The target is a CtsR family transcriptional regulator from a Bacillota bacterium.

Target sequence: MASLADLIESYIKQQLRRSENQAIAISRAQLAELFSCVPSQINYVLTTRFTMERGYMIESRRGGGGYIRIVRVDKSDRPRMAEQLLLEIGDEISESQAEQFLASFRELGVLSDKQKRVIRALLQRETAQIGQGRARLRASLLRSLVILIMQCNNENEV

Starting binder: MNFTEREYRRIARKLGRLARRSFAEARRLGGEPAKVARLRYKFFHYLYLIFNGAYRRARRRRRR

Predicted structure:
């Protein structure tokens, strides 16, 4: 017998397949109403069935009225997306550019608000301890983070 | 959050490996390169604690 979570997952996957850009915008409240369930059940499905490891990115906006955007990222597109992010960081990055990058990562649903705040604080504290090479160290740390997060689903894990 | 228990575990393990490599590098190097390696260690180690904590919380929720 298909669980409620299985039905919700199937519905979302069907909507993604019908989308021309492999992305949908949905409201948690609207999904909960459609399936006659509580919003926490929708959150459960999103966090367990639509993960980066399984090829999905969730974009959420602060104060966005409960809407989220689910994007299917093909396995063939992940290296290209990671490469583009690494190029955006570059060899050196300013503090303000790094903050803009983390805000984008949060908007894409890759990081939580708490994770973003901790990473920003660590970057500021640790890079402030050196005089020269601060922007280069900042970029190096952010690039390592991108590789770990975007390529963690790479089958190179031993 | 958008990471599963397994994803948190994998990310935490990679962060731990990076922290250990940076720690070893800091002990092997001298001067400014050693200072940079120690700062890298602190960054990866603190992130390891965060992601490993998230992994452990997700594991407990699943087992309840």
């Amino acid at each position: 017998m298909a669980s409620l979570a299985d039905l919700i997952e199937s519905y979302i996957k069907q909507q993604l397949r019908r989308s021309e850009n492999q992305a949908i915008a949905i409201s948690r409240a609207q999904l909960a109403e459609l399936f006659s369930c509580v919003p926490s059940q929708i959150n459960y499905v999103l966090t367990t069935r639509f993960t980066m490891e399984r090829g999905y990115m969730i974009e959420s906006r602060r104060g966005g009225g409960g809407y989220i955007r689910i994007v299917r990222v093909d396995k063939s597109d992940r290296p290209r997306m990671a490469e583009q992010l690494l190029l955006e960081i570059g060899d050196e990055i300013s503090e303000s550019q790094a903050e803009q990058f983390l805000a984008s990562f949060r908007e894409l649903g890759v990081l939580s608000d708490k994770q973003k705040r901790v990473i920003r604080a660590l970057l500021q504290r640790e890079t402030a301890q050196i005089g020269q090479g601060r922007a280069r160290l900042r970029a190096s740390l952010l690039r390592s983070l991108v590789i770990l997060i975007m390529q963690c689903n790479n089958e190179n894990e031993v | 959050m958008n990471f599963t228990e397994r994803e948190y575990r994998r990310i935490a393990r990679k962060l731990g490996r990076l922290a250990r490599r940076s720690f070893a590098e800091a002990r092997r190097l001298g001067g400014e390169p050693a200072k940079v390696a120690r700062l890298r260690y602190k960054f990866f180690h603190y992130l390891y604690l965060i992601f490993n904590g998230a992994y452990r919380r997700a594991r407990r929720r699943r087992r309840r």

All structures and binding outcomes here come from computation, not from measurement.

## Step 1: Phe3 and Phe51

With methionine in place of the binder's Phe3 and serine in place of its Phe51, the modelled interaction gets weaker. Both mutations remove an aromatic ring, one from the N-terminal loop and one from helix 2. Neither this variant nor the starting design can be placed reliably on the target, so contacts offer no explanation. The starting design remains the parent.

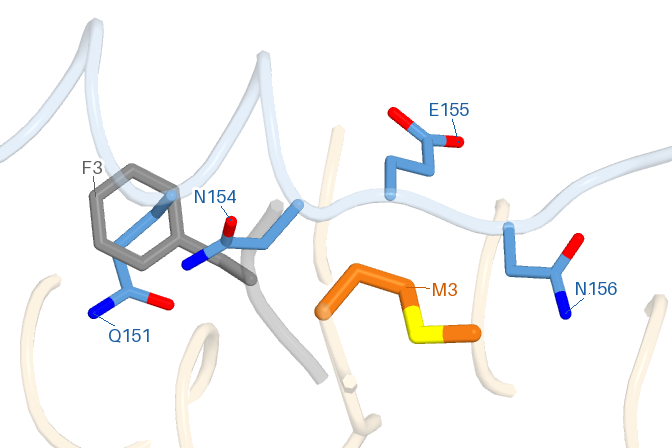
Methionine in place of Phe3 near target Gln151, Asn154, Glu155 and Asn156, with the old binder laid onto the new pose, the old side chain gray, the new one orange and target residues blue. Throughout, dashed lines are the polar contacts of just the one model drawn; some don't hold up in repeat predictions, and the text doesn't count them.

## Step 2: Lys14

Proline in place of Lys14, in helix 1, makes the binder less likely to bind, by the model. Its placement stays uncertain. Proline lacks the backbone NH that a helix needs for hydrogen bonding, so a disturbed helix is a plausible cause. The mutation is dropped.

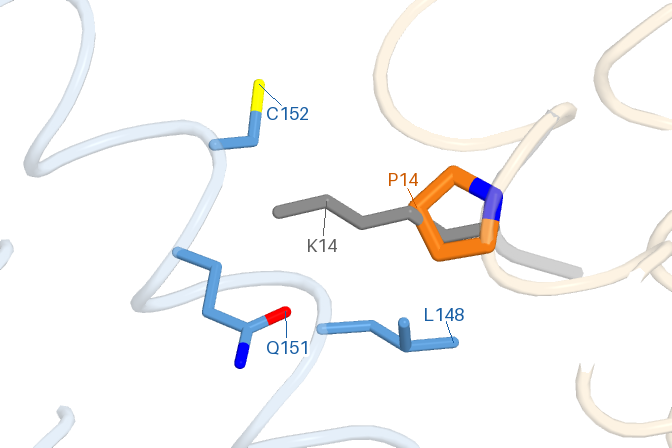
Proline in place of Lys14, with target Leu148, Gln151 and Cys152.

## Step 3: Phe51

Leucine in place of Phe51 weakens the modelled interaction. This keeps the helix 2 position hydrophobic while making it smaller, which hints that the ring's size or shape matters, though there is no dependable pose to check that against. Phenylalanine stays.

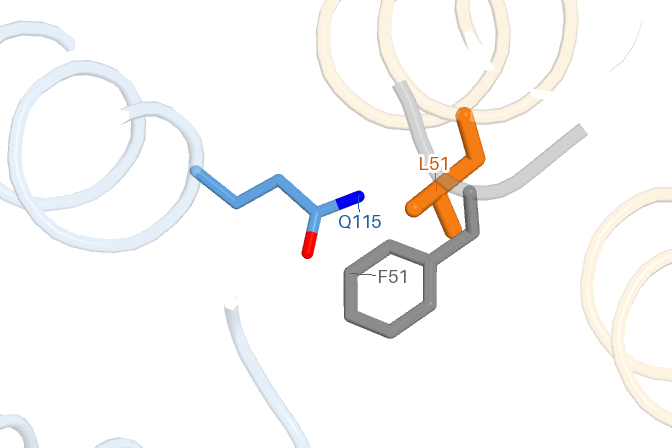
Leucine in place of Phe51, with target Gln115.

## Step 4: Arg40 and Ile50

Asparagine in place of Arg40, together with methionine in place of Ile50, leaves the design less likely to bind, by the model. Helix 2 loses a long, charged side chain and swaps a branched one for a flexible one. With the docking still unresolved, neither can be singled out, and both are discarded.

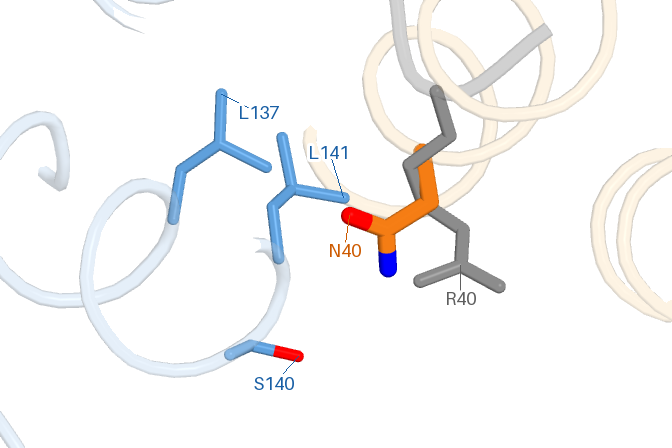
Asparagine in place of Arg40, with target Leu137, Ser140 and Leu141.

## Step 5: Thr4

The mutation is glutamine in place of Thr4, and the modelled interaction is weaker. There are no trustworthy contacts to compare. Threonine in a loop just ahead of a helix often caps it, and glutamine does that poorly, but this is only a guess here. The parent is unchanged.

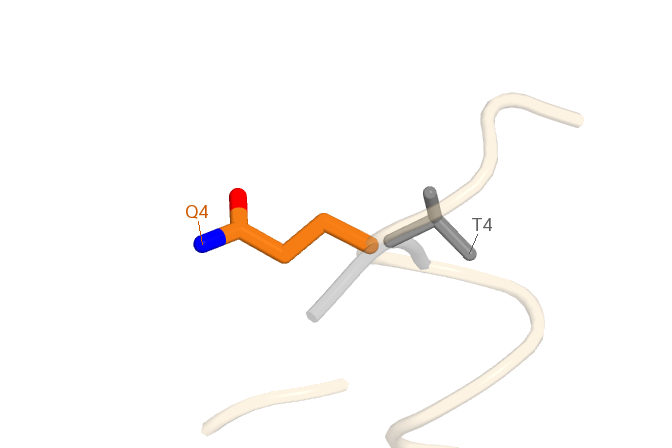
Glutamine in place of Thr4, with the old binder laid onto the new pose and no target residue near enough to draw.

## Step 6: Phe3

With leucine in place of Phe3, the modelled interaction gets stronger. The binder now settles into a defined position, where Leu3 just grazes target Val110. So light a contact hardly explains the gain; perhaps a compact, branched side chain lets the loop sit more comfortably against the target. This variant becomes the parent.

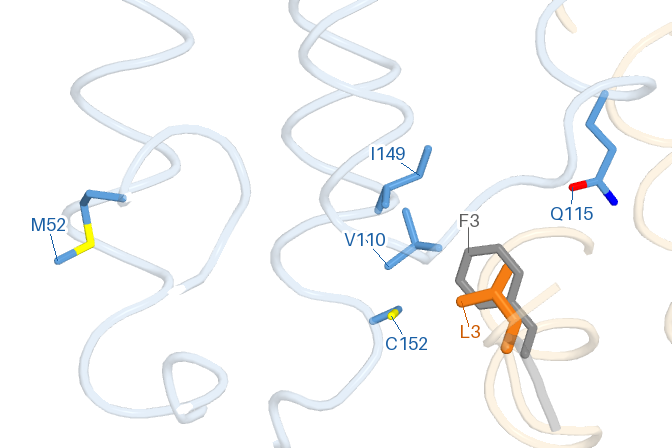
Leucine in place of Phe3, with target Met52, Val110, Gln115, Ile149 and Cys152.

## Step 7: Ile11

Methionine in place of Ile11 makes binding less likely, by the model. In the parent, this helix 1 isoleucine rests against target Ile149; with methionine, the binder's placement becomes uncertain again. Both residues are hydrophobic, so the spot probably depends on isoleucine's compact, branched shape. Ile11 is retained.

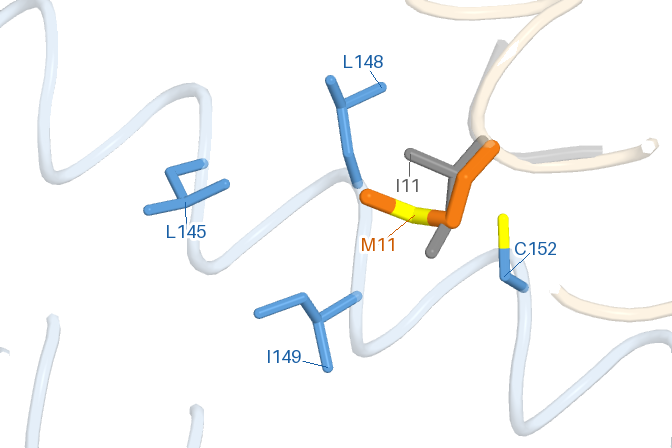
Methionine in place of Ile11, with target Leu145, Leu148, Ile149 and Cys152.

## Step 8: Leu3 and Ala54

With glutamate in place of Leu3 and tyrosine in place of Ala54, the modelled interaction gets much weaker. Leu3 brushes target Val110 in the parent, while Ala54, in helix 2, has no consistent partner. The variant has no reliable pose. A charge beside the valine could be responsible, as could a bulky ring where there was only a methyl group. Neither mutation is kept.

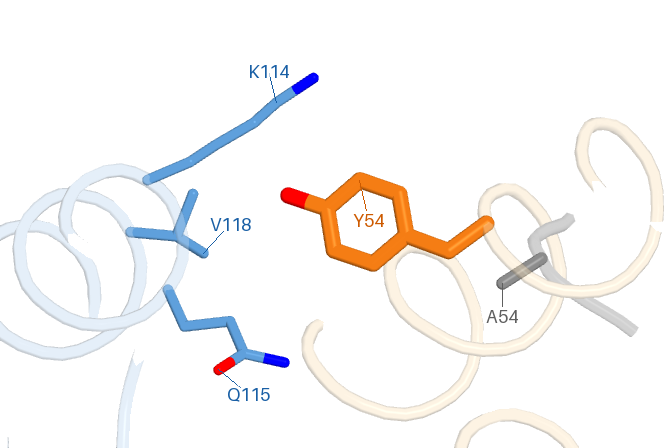
Tyrosine in place of Ala54, with target Lys114, Gln115 and Val118.

## Step 9: Leu15

Alanine in place of Leu15, in helix 1, makes the design far more likely to bind, by the model. The leucine lies against target Leu148, whereas alanine only skims it, and the surrounding interface rearranges. Binder Ile11 now reaches Leu148, binder Leu47 meets target Leu145, and binder Ile50 meets target Gln115. In exchange, binder Arg40, Phe44 and Leu47 lose their packing with target Leu137, Leu141 and Leu122, respectively.

My reading is that leucine is too bulky here, and that trimming it lets both binder helices seat differently. A side chain can touch the target and still obstruct a better fit. Ala15 goes into the parent.

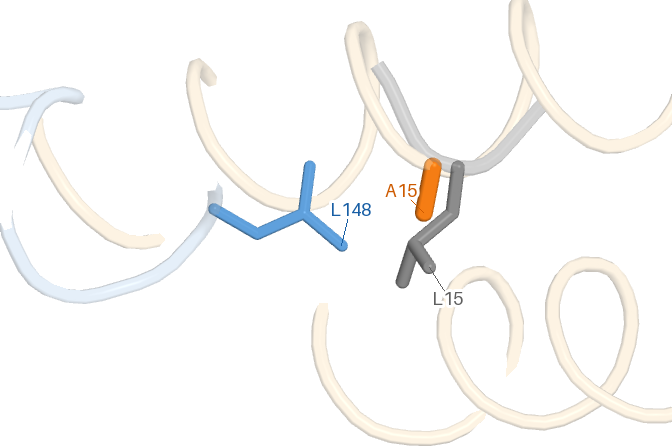
Alanine in place of Leu15, with target Leu148.

## Step 10: Phe51

The modelled interaction becomes much weaker with aspartate in place of Phe51. The parent's ring sits against target Leu111 and Ile149, and without it the model cannot position the binder with confidence. Those hydrocarbon side chains offer a carboxylate nothing in return for the water it would shed. Since leucine also falls short here, the site appears to want a large hydrophobic ring. Phe51 stays.

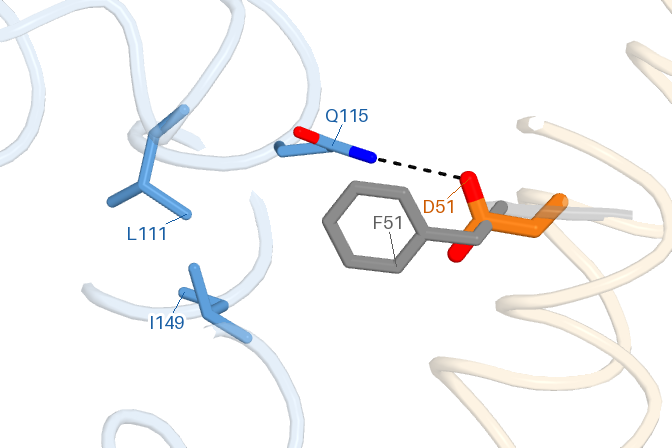
Aspartate in place of Phe51, with target Leu111, Gln115 and Ile149.

## Step 11: Lys35

Tyrosine in place of Lys35, in helix 2, leaves the modelled interaction essentially unchanged. Both residues hydrogen-bond to the backbone of target Gln129 and lie along Gln129 and Ile130. Tyrosine adds a hydrogen bond to the glutamine's side chain, and binder Lys14 gains one to the backbone of target Gln151. The additions bring no clear benefit, perhaps because water competes for the same polar groups. The parent keeps lysine.

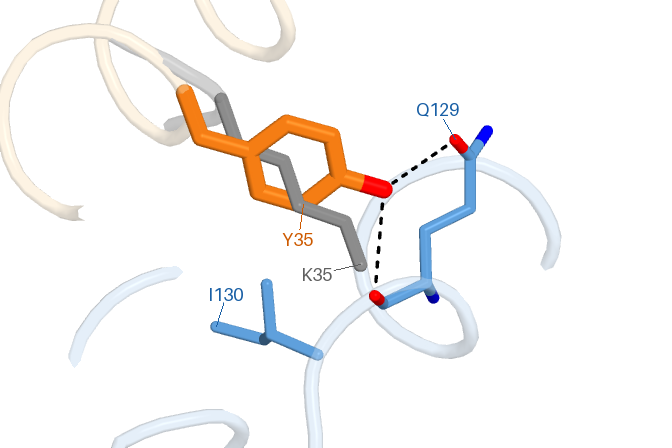
Tyrosine in place of Lys35, with target Gln129 and Ile130.

## Step 12: Leu18

With isoleucine in place of Leu18, the design is about as likely to bind as the parent, by the model. This helix 1 position loses its contact with target Leu148, and binder Arg40 loses a hydrogen bond to target Ser140. Meanwhile, binder Met1 and Leu39 pick up target Met150 and Ile130, and binder Arg10 forms a salt bridge with target Glu155. The gains and losses may simply cancel, and Leu18 is retained.

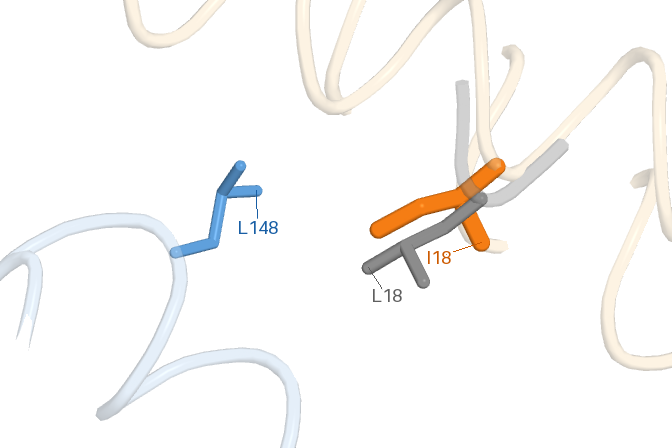
Isoleucine in place of Leu18, with target Leu148.

## Step 13: Arg17

Glycine in place of Arg17 makes no real difference to the modelled interaction. Neither residue engages the target consistently, which probably explains the tolerance, even though glycine tends to loosen a helix such as helix 1. The mutation is not carried forward.

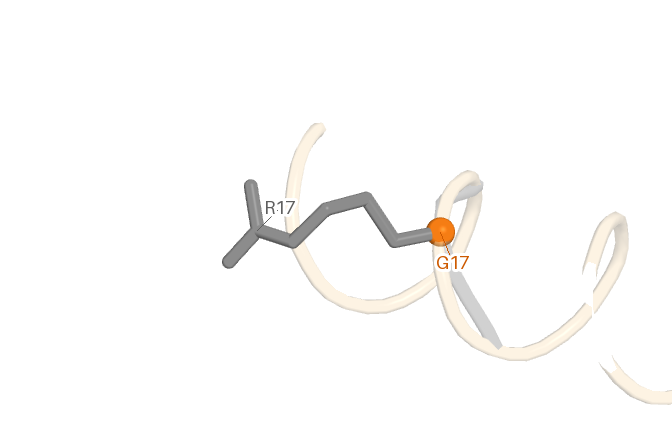
Glycine in place of Arg17, with the old binder laid onto the new pose and no target residue near enough to draw.

## Step 14: Ile11 and Lys42

Phenylalanine in place of Ile11, combined with arginine in place of Lys42, makes the design far less likely to bind, by the model. In the parent, Ile11 nestles among target Leu148, Ile149 and Cys152, and Lys42, in helix 2, leans on target Glu126. The variant loses its well-defined pose. I suspect the ring crowds a site that also disfavors methionine, but the arginine is not tested alone and may contribute. Both are dropped.

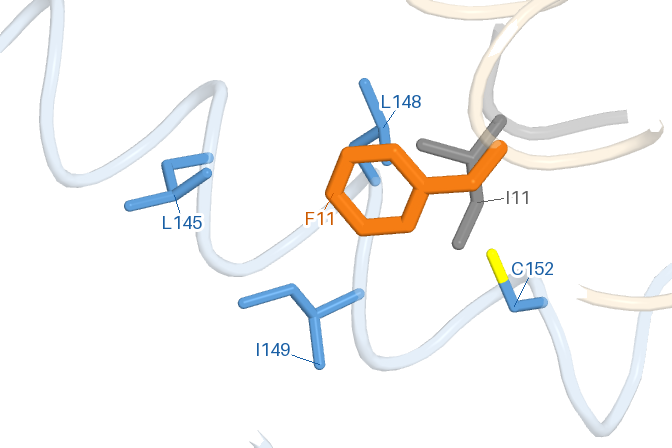
Phenylalanine in place of Ile11, with target Leu145, Leu148, Ile149 and Cys152.

## Step 15: Phe43 and Tyr55

With tyrosine in place of Phe43 and arginine in place of Tyr55, both in helix 2, the modelled interaction holds about level. Phe43 contacts target Ile119, Leu122, Leu123 and Leu141. Tyrosine keeps the leucines, loses Ile119 and hydrogen-bonds to the Leu141 backbone, while binder Phe51 gains target Leu145. Position 55 has no lasting contact either way. Keeping a ring at 43 seems to preserve most of the packing, and the parent stands.

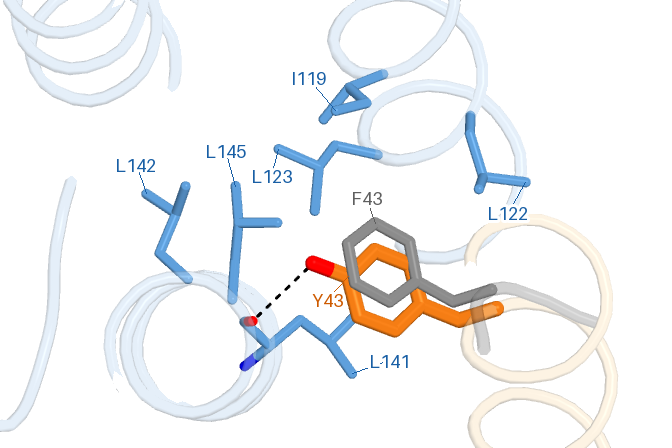
Tyrosine in place of Phe43, with target Ile119, Leu122, Leu123, Leu141, Leu142 and Leu145.

## Step 16: Leu47

Glutamate in place of Leu47 greatly weakens the modelled interaction. From helix 2, the leucine contacts target Ile119 and Leu145; with glutamate, no convincing arrangement emerges. As with aspartate at 51, the likely cost is forcing a charge against a hydrophobic surface. Leucine stays.

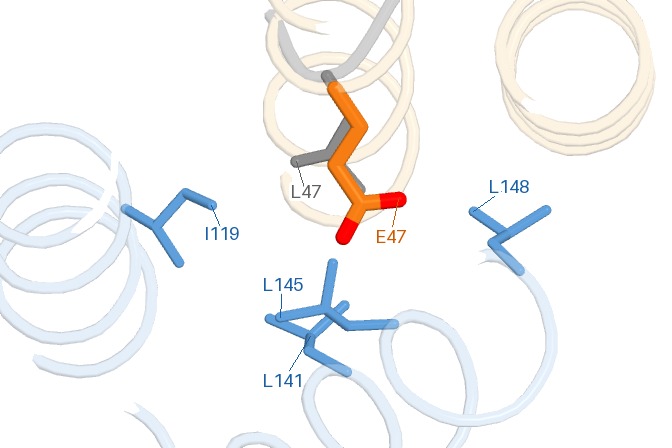
Glutamate in place of Leu47, with target Ile119, Leu141, Leu145 and Leu148.

## Step 17: Asn2 and Arg10

With glutamate in place of Asn2 and asparagine in place of Arg10, the design is more likely to bind, by the model. In the N-terminal loop, Asn2 lightly touches target Thr51, Leu108 and Gly109, and glutamate keeps only the touch on Gly109. In helix 1, Arg10 rests on target Cys152. Asparagine keeps that contact and adds hydrogen bonds to the Cys152 backbone and to target Asn153. Binder Met1 also gains packing with target Met81, and binder Lys14 a hydrogen bond to the backbone of target Gln151.

A short amide that both donates and accepts hydrogen bonds seems well suited to the target's C-terminal loop, but the two mutations arrive together and neither can claim the gain alone. Both enter the parent.

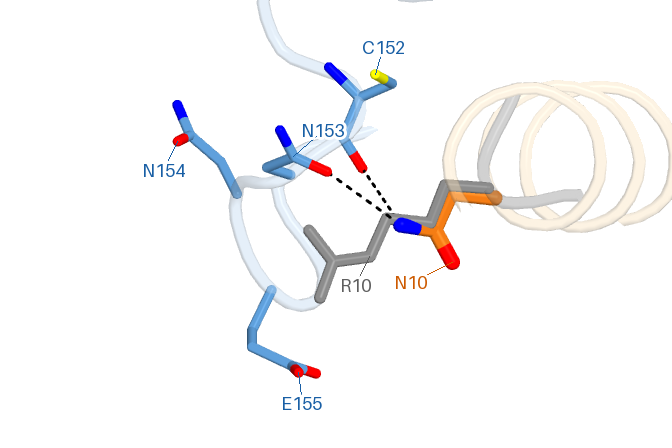
Asparagine in place of Arg10, with target Cys152, Asn153, Asn154 and Glu155.

## Step 18: Phe43

Tyrosine in place of Phe43, this time alone, leaves the modelled interaction much as it was. Both rings contact target Leu122, Leu123 and Leu141. Tyrosine again hydrogen-bonds to the Leu141 backbone, and binder Leu39 gains target Ile130. The new bond may only repay the cost of burying a hydroxyl group. Phenylalanine is retained.

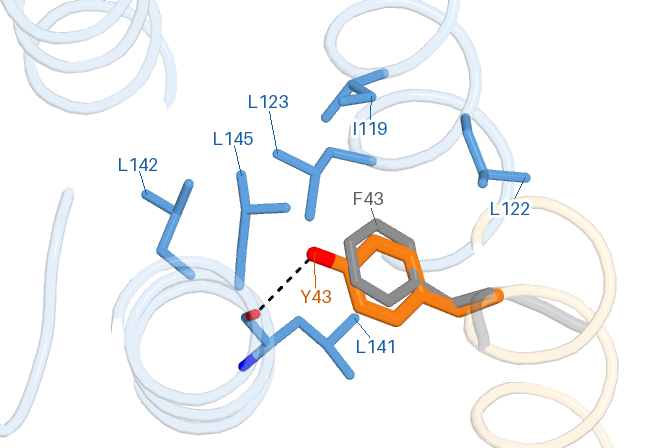
Tyrosine in place of Phe43, with target Ile119, Leu122, Leu123, Leu141, Leu142 and Leu145.

## The final design

The best design is the one from step 17, carrying Glu2, Leu3, Asn10 and Ala15. By the model, it is far more likely to bind than the starting design, and its interface is predicted with confidence.

Final binder: MELTEREYRNIARKAGRLARRSFAEARRLGGEPAKVARLRYKFFHYLYLIFNGAYRRARRRRRR

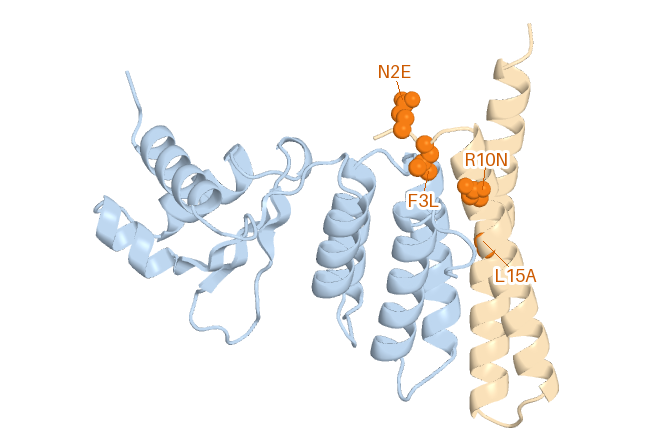
The whole final complex, with the target pale blue, the binder pale orange and side chains that differ from the start as orange spheres.

The predictions favor a closely fitted hydrophobic center. That means isoleucine at binder position 11 against target Leu148, Ile149 and Cys152, leucine at 47 against target Ile119 and Leu145, and phenylalanine at 51 against target Leu111 and Ile149. At binder position 43, either phenylalanine or tyrosine serves against target Leu122, Leu123 and Leu141. Smaller side chains help in places: alanine is strongly preferred to leucine at 15, beside target Leu148, and leucine to phenylalanine at 3, beside target Val110.

Around that center, the favored design has binder Asn10 and Lys14 hydrogen-bonding to the target's C-terminal backbone, binder Glu7 in a salt bridge with target Arg78, and binder Met1 pairing backbone to backbone with target Leu108 and Val110, although these contacts are not tested individually. Binder positions 17, 18 and 35 tolerate the replacements tried. The predictions argue against acidic residues at 47 and 51, proline at 14, leucine's bulk at 15, and assuming that one hydrophobic residue can stand in for another at 11 or 51.